# Modelled interface of a minibinder against DUF2271 domain-containing protein from Gilvimarinus

Target, DUF2271 domain-containing protein (possibly one domain of it): MVSVKRLFIALVTGLCVNAQATELSITLEIPSMNVAEYHNPYVAVWIMHSASREITNGTVWYQIDENAEGEKWLKDMRLWWRRTGRSLDVPIDGVTAATHKPGTYNIDLNHITGELKPGPNQLYIEAAREVGGRELLSVEFDWPVQQAQSLTVQGETELGDIVVTLQP

Starting design, an 83-residue minibinder: GEENMKGGKFSFKVEKEDFKEALKELKHIGLKNAKTEPSKDKDGKDAYIVFVVSKDKKQLKLSKSVASDYSLVPLKDIKVIEL

Predicted structure:
């Protein structure tokens, strides 16, 4: 008598081990200032794939109000506005949030890691403040990440210390 | 088709504070040694003129994308000469 039991292991490929996405986060400092009229800055964080120039928006901090009055100042983030901002319908869940006072904040970008393309990418941080200045910082990184790393950049005016954390 | 590989040339003006980043983006798309000249914007602030000579249609498209982001003059007002 030949008993043939075929063990078909239909691996549940829905294990979604790909849900173990590479971590990408930013520690962002908004510096204190001694100025006569202070306003919290608008801040945009986005990523550009260097070769294709494809844009993925991460975070946009602006004045969200019922009358959309805060939307008038989004254009002061000049590079962000020209590149992507003027075509967006704000607010956007997961992307837009209110402005923040001076302090140090962690911004989790794991919701966009699945959209990033391989090779060199640039992460941009742009800040613009009413009755104030504008500052643009960028950090280049390779995707996907091979080893855990931290990339630092320091602002001079509207932004302070920025640490970009990448984990495979 | 060889005609589908045609490049083009144009120039655009960028503010001084954005100049380094604009050049970096051009380098990423293969334009490592774009010629530049000092200039002024309409308000008298420092600017630069950036001259783009692209080798093919793909690089032309990408360089127009860079110009769209950085140019003080809208892309629609920039004269592009096909090569």
């Amino acid at each position: 008598m030949v008993s043939v039991k075929r063990l078909f292991i239909a691996l549940v490929t829905g294990l979604c081990v790909n849900a173990q996405a590479t971590e990408l986060s930013i520690t962002l400092e908004i510096p204190s200032m001694n100025v006569a009229e202070y306003h919290n800055p608008y801040v945009a964080v986005w990523i550009m794939h260097s070769a294709s120039r494809e844009i993925t928006n991460g975070t946009v901090w602006y004045q969200i109000d019922e009358n959309a009055e805060g939307e008038k100042w989004l254009k002061d983030m000049r590079l962000w506005w020209r590149r992507t901002g003027r075509s967006l319908d704000v607010p956007i869940d997961g992307v837009t949030a209110a402005t923040h006072k001076p302090g140090t904040y962690n911004i989790d970008l794991n919701h966009i890691t699945g959209e990033l393309k391989p090779g060199p990418n640039q992460l941009y941080i742009e800040a613009a403040r009413e009755v104030g200045g504008r500052e643009l910082l960028s950090v280049e990184f390779d995707w996907p990440v091979q080893q855990a790393q931290s990339l630092t950049v320091q602002g001079e005016t509207e932004l302070g210390d920025i640490v970009v954390t990448l984990q495979p | 088709g060889e005609e589908n590989m045609k490049g083009g040339k144009f120039s655009f003006k960028v503010e001084k504070e954005d100049f380094k980043e604009a050049l970096k983006e051009l380098k990423h798309i293969g334009l490592k040694n774009a010629k530049t000249e000092p200039s002024k914007d309409k308000d008298g602030k420092d600017a630069y003129i950036v001259f783009v000579v692209s080798k093919d249609k793909k690089q032309l498209k990408l360089s127009k994308s860079v110009a769209s982001d950085y140019s003080l003059v809208p892309l629609k007002d920039i004269k592009v000469i096909e090569l």

Every structure and every effect on binding described here is computed by a structure prediction model; none has been measured in a laboratory.

## Helices 2 and 3 over the target's arginines

The first mutant carries D to I at position 69, in helix 3 of the binder. In the starting design, D69 forms salt bridges with target R53 and R83, packs against R83, and hydrogen-bonds to R82 through its backbone. Predicted binding is reduced, and the starting design remains the best design so far. The model finds no dependable placement for I69, probably because isoleucine has no charge to offer the arginines.

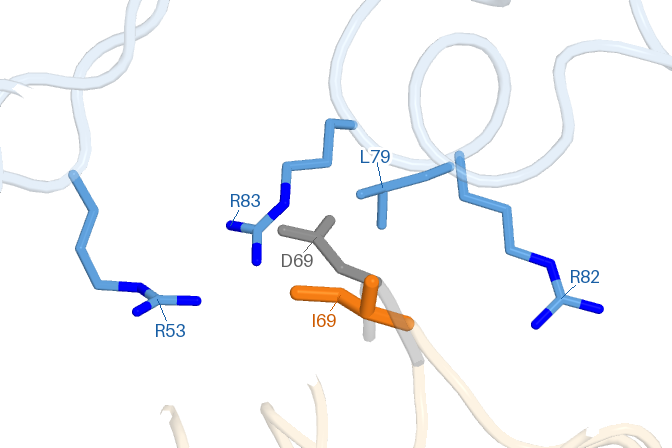
Close-up of D to I at position 69, with the old side chain in gray, the new one in orange and target residues R53, L79, R82 and R83 in blue. Here and below, any dashes link polar atoms that lie close in one sampled model; some don't hold up in repeat predictions, and the text doesn't count them.

The next mutant has E to K at position 25, in helix 2. E25 packs against target M48, pairs with R53 in a salt bridge and hydrogen-bonds to Y124. The replacement is predicted to weaken binding and is not kept. No reliable pose emerges for K25; lysine's positive charge likely repels R53 where glutamate attracted it.

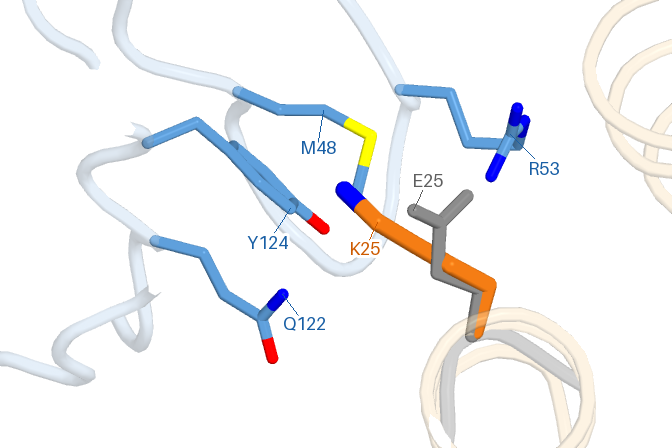
Close-up of E to K at position 25, the mutant laid onto the earlier design's pose, with target residues M48, R53, Q122 and Y124.

Position 62, in helix 3, changes from L to K. L62 only grazes target A51, S52 and R53. Predicted binding is unchanged, so the best design so far stays as it is. K62 makes no lasting contact. Elsewhere, binder E15 gains a salt bridge with R134, while E21 packs on L136 and bonds to the backbone of S138 but gives up its hydrogen bond to Y124. S65 loses its side-chain contacts with R53. The position seems too peripheral for its chemistry to matter much.

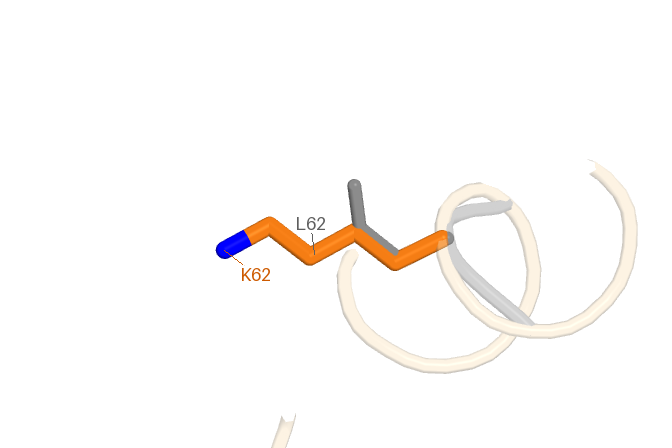
Close-up of L to K at position 62, the old binder laid onto the new pose, with no target residue close enough to be drawn.

Position 25 returns with E to W, again replacing the glutamate that touches target M48, R53 and Y124. Predicted binding is reduced, and the replacement is dropped. W25 has no trustworthy pose. Tryptophan could in principle pack against M48, but it cannot supply the negative charge that pairs with R53, which may be why it falls short.

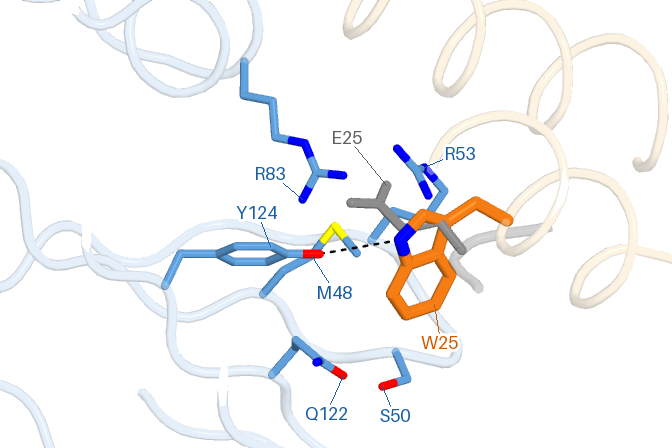
Close-up of E to W at position 25, with target residues M48, S50, R53, R83, Q122 and Y124.

One helical turn along, the I at position 29 becomes E. I29 has only light contact with target S50, A51 and R53. This mutant is predicted to bind less well, and I29 is retained. The model does not place E29 with confidence. So slight a contact does not explain the loss, particularly as a negative charge near R53 might have been expected to help.

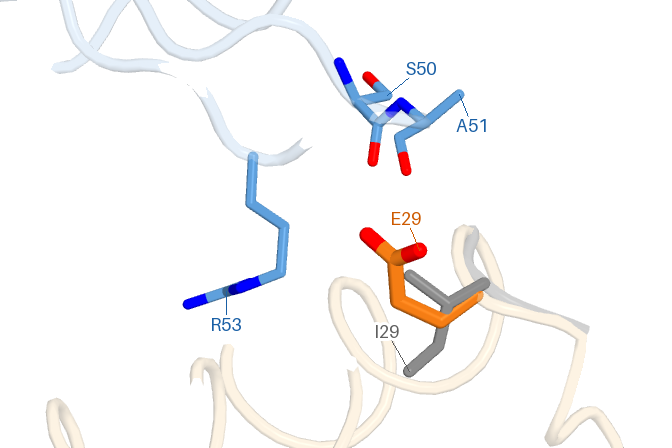
Close-up of I to E at position 29, the mutant laid onto the earlier design's pose, with target residues S50, A51 and R53.

D to W at position 69 again removes the acid that bridges target R53 and R83. Predicted binding is strongly reduced, and D69 stays. The pose of W69 is unreliable. Tryptophan is both bulky and uncharged, so it likely leaves the arginines without their partner.

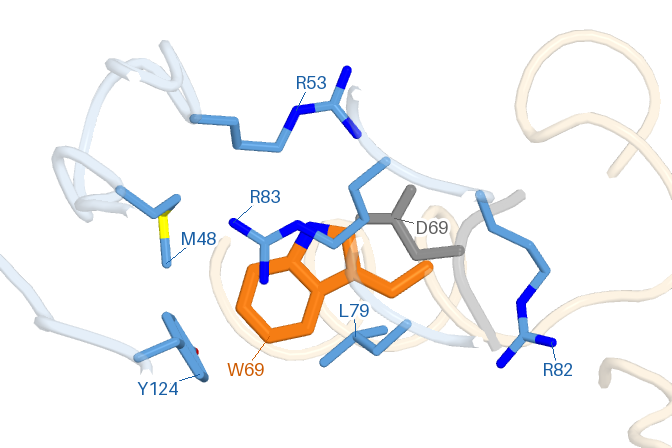
Close-up of D to W at position 69, with target residues M48, R53, L79, R82, R83 and Y124.

## Outer contacts of the loop and helices

In the loop after helix 2, K is replaced by T at position 32. K32 has no steady contact with the target. Predicted binding is unchanged, and the replacement is not carried forward. T32 is equally detached, which fits a position outside the interface.

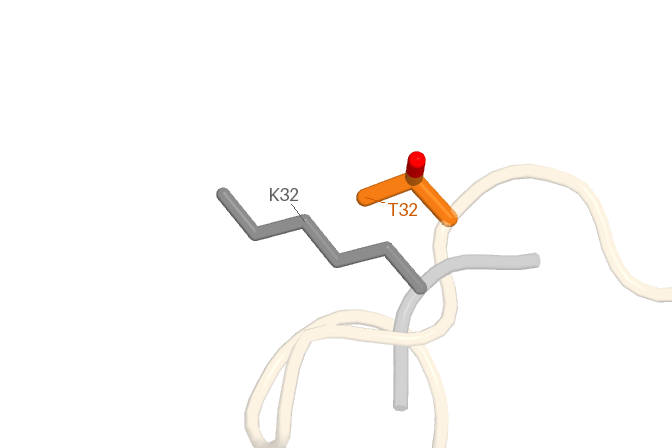
Close-up of K to T at position 32, with no target residue close enough to be drawn.

A small enlargement follows in helix 3: V to I at position 66, where V66 packs against target R53. Predicted binding holds level, and the best design so far still has valine. I66 touches R53 only lightly. E15 gains a salt bridge with R134 and E21 packs on L136, but E25 loses its contacts with M48 and Y124, and H28 no longer packs on S50. These gains and losses may roughly cancel.

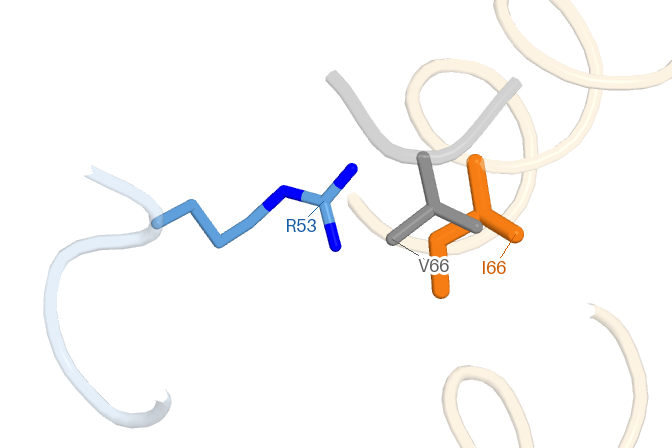
Close-up of V to I at position 66, with target residue R53.

At the end of helix 3, Y70 packs against target L79, and the replacement is Y to V. Predicted binding is unchanged, and Y70 is kept. V70 merely brushes L79 and R82. Binder E21 now packs on L79 but loses its hydrogen bond to S138, and the backbone of D69 loses its bond to R82. The contact from E21 may make up for the smaller side chain.

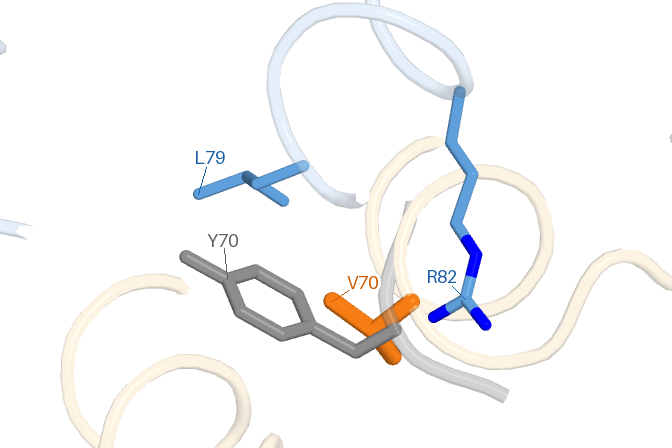
Close-up of Y to V at position 70, with target residues L79 and R82.

Another mutant tests D to K at position 69, where the aspartate still pairs with target R53 and R83. Predicted binding falls sharply, and the aspartate remains. K69 cannot be placed with confidence. Here a positive charge would face arginines, so repulsion is the likely reason.

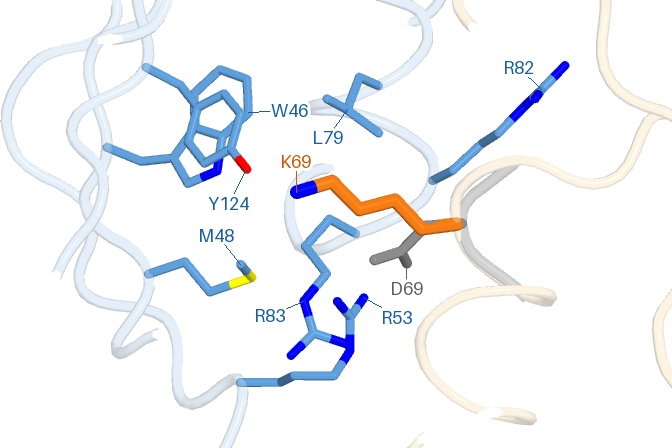
Close-up of D to K at position 69, the mutant laid onto the earlier design's pose, with target residues W46, M48, R53, L79, R82, R83 and Y124.

H to N at position 28 trims a helix 2 side chain that packs against target S50 and Q122 and hydrogen-bonds to Q122 and E140. Predicted binding is unchanged, and histidine is retained. N28 still packs on S50 and bonds to Q122, though it loses E140. Asparagine is smaller but also polar, which may be enough here.

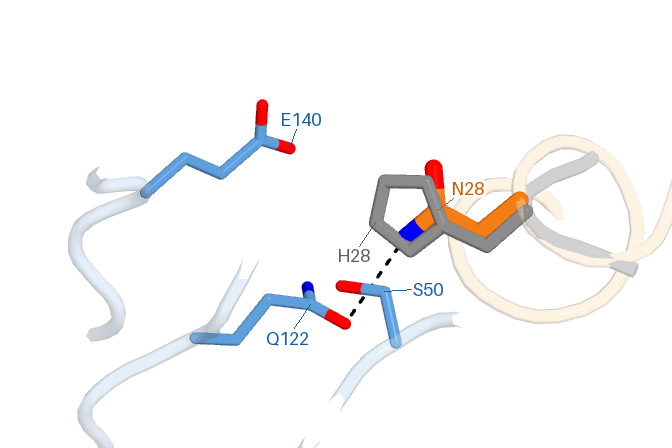
Close-up of H to N at position 28, with target residues S50, Q122 and E140.

Position 29 is tried with the opposite charge, I to R, in place of the isoleucine that lightly touches target S50, A51 and R53. The replacement is predicted to weaken binding and goes no further. R29 has no dependable pose. Since E29 also lowered predicted binding, the sign of the charge is not the whole story; the position may simply favor a nonpolar side chain.

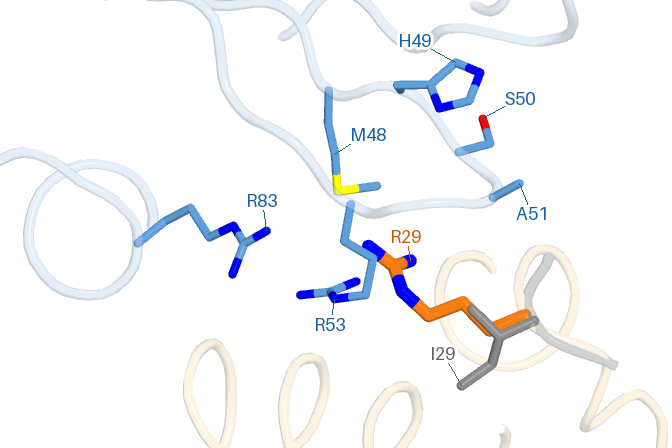
Close-up of I to R at position 29, the mutant laid onto the earlier design's pose, with target residues M48, H49, S50, A51, R53 and R83.

## From the R78 and R134 side to helix 3 and back

Near the start of helix 2, E is replaced by L at position 17. E17 forms salt bridges with target R78 and R134. Predicted binding is improved, and this mutant becomes the best design so far. L17 packs against R134 and E135. Binder E15 now bridges R134, and E21 packs on L136 while losing its contacts with Y124. Perhaps leucine adds nonpolar contact while nearby acids still serve the arginines.

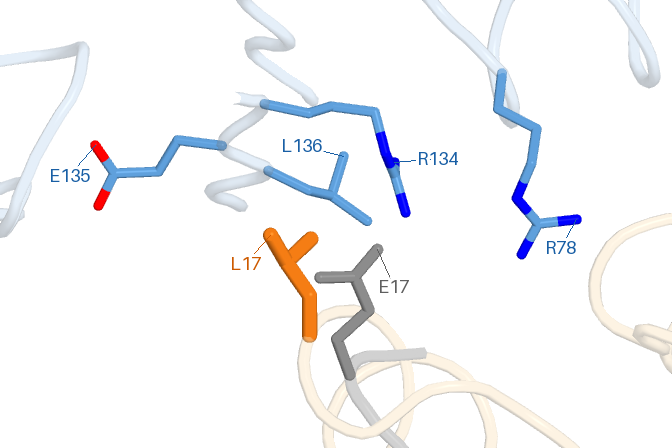
Close-up of E to L at position 17, with target residues R78, R134, E135 and L136.

With L17 in place, the next mutant has S to F at position 71, in the loop after helix 3. The backbone of S71 hydrogen-bonds to target R82. Predicted binding is strongly reduced, and S71 stays. F71 has no confident placement. Phenylalanine also has a backbone, so the lost bond is not an obvious consequence of the change; its much greater bulk may be the problem.

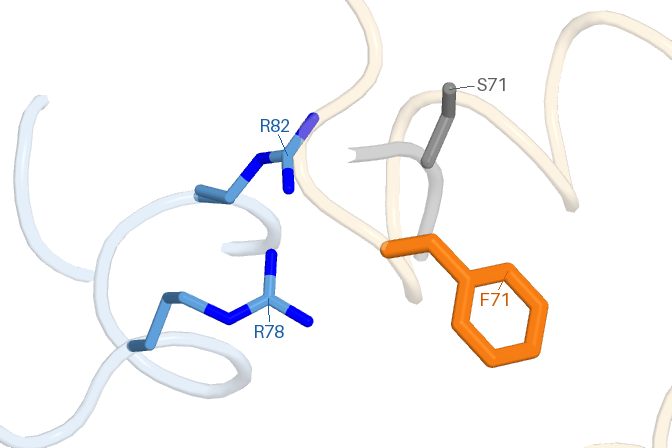
Close-up of S to F at position 71, the mutant laid onto the earlier design's pose, with target residues R78 and R82.

V to I at position 66 is tried again, now alongside L17; V66 still packs against target R53. This time predicted binding is improved, and I66 is carried forward. I66 keeps the packing on R53, yet E25 loses M48, H28 loses its hydrogen bond to Q122, and S65 loses its bond to R53. The listed contacts do not account for the gain. The larger nonpolar side chain may help, but evidently its effect depends on the surrounding design.

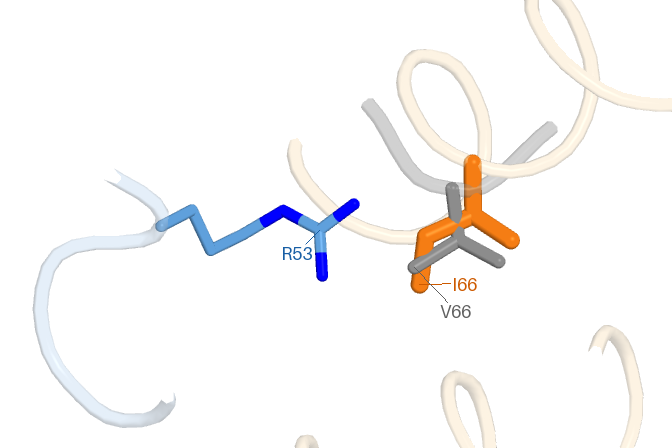
Close-up of V to I at position 66, with target residue R53.

D to Q at position 69 is a gentler change than those before it. In the best design so far, D69 bridges and packs against target R83, and its backbone bonds to R82. Predicted binding is nonetheless strongly reduced, and aspartate remains. Q69 lacks a reliable pose. Glutamine is polar but neutral, which suggests that polarity cannot replace the negative charge.

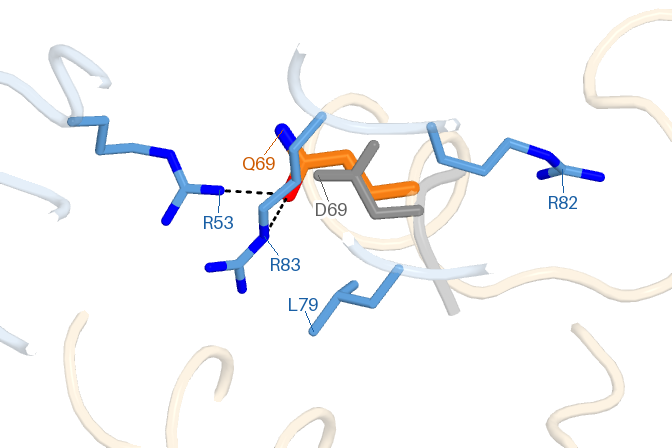
Close-up of D to Q at position 69, with target residues R53, L79, R82 and R83.

In the middle of helix 2, E becomes S at position 21. E21 hydrogen-bonds to target Y124 and S138 and packs against Y124 and L136. Predicted binding is improved, and S21 joins L17 and I66 in the best design so far. S21 only skims Y124 and L136, and E15 stops packing on R78, while E25 packs on M48 again. The smaller side chain may give its neighbors room, but fewer contacts at the position itself leave the gain largely unexplained.

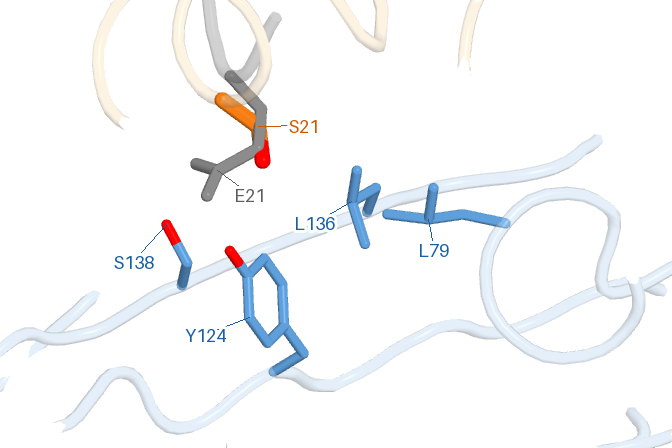
Close-up of E to S at position 21, with target residues L79, Y124, L136 and S138.

Position 28 is then changed from H to R. H28 packs against target S50 and Q122. Predicted binding is reduced, and histidine is kept. R28 preserves that packing and adds a salt bridge with E140, but E25 loses M48 and I66 loses R53. The new charge pair apparently does not repay those losses.

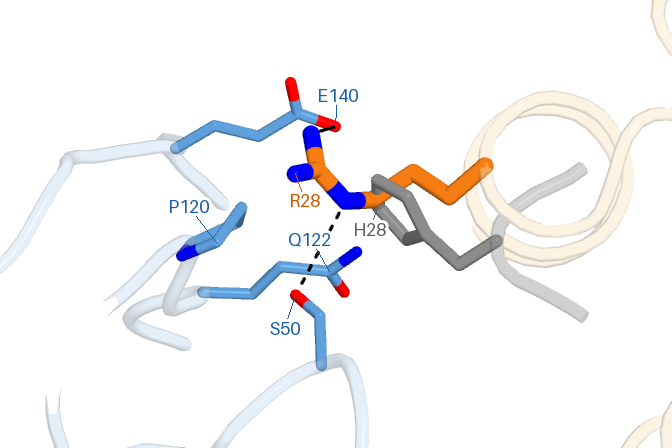
Close-up of H to R at position 28, with target residues S50, P120, Q122 and E140.

The best design overall carries E to L at position 17, V to I at position 66 and E to S at position 21, and its predicted binding is far stronger than that of the starting design.

Final design: GEENMKGGKFSFKVEKLDFKSALKELKHIGLKNAKTEPSKDKDGKDAYIVFVVSKDKKQLKLSKSIASDYSLVPLKDIKVIEL

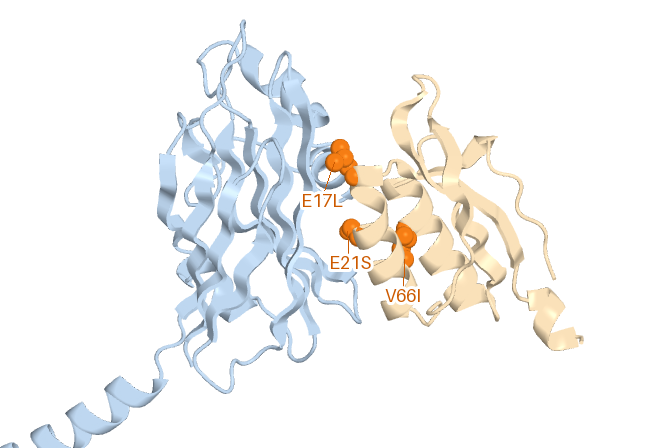
The whole final complex, with the target in pale blue, the binder in pale orange and the side chains that differ from the start as orange spheres.

## What this target wants from a binder

The predictions favor acids facing the target's arginines. Position 69 is the clearest case: isoleucine, tryptophan, lysine and glutamine all lower predicted binding, so aspartate should stay opposite R83. Position 25 also favors its glutamate, which reaches R53, R83, M48 and Y124 in the final model; lysine and tryptophan both do worse. E15 and D18 bridge R78 and R134 there, though neither was varied.

Not every acid is needed. Leucine is favored over glutamate at position 17, where it packs on R134, and serine over glutamate at position 21, for reasons the contacts leave unclear. At position 66, isoleucine against R53 helps only once L17 is present.

Position 28 suits a modest polar side chain near S50 and Q122: asparagine matched histidine in the starting design, whereas arginine did worse in the later one. Position 29 is best left as isoleucine, since either charge lowers predicted binding. Position 70 tolerates valine in place of tyrosine over L79, and positions 32 and 62 appear to matter little. What the predictions advise against is removing the acids at 25 and 69, placing positive charge there, or putting a bulky phenylalanine at position 71, whose backbone meets R82.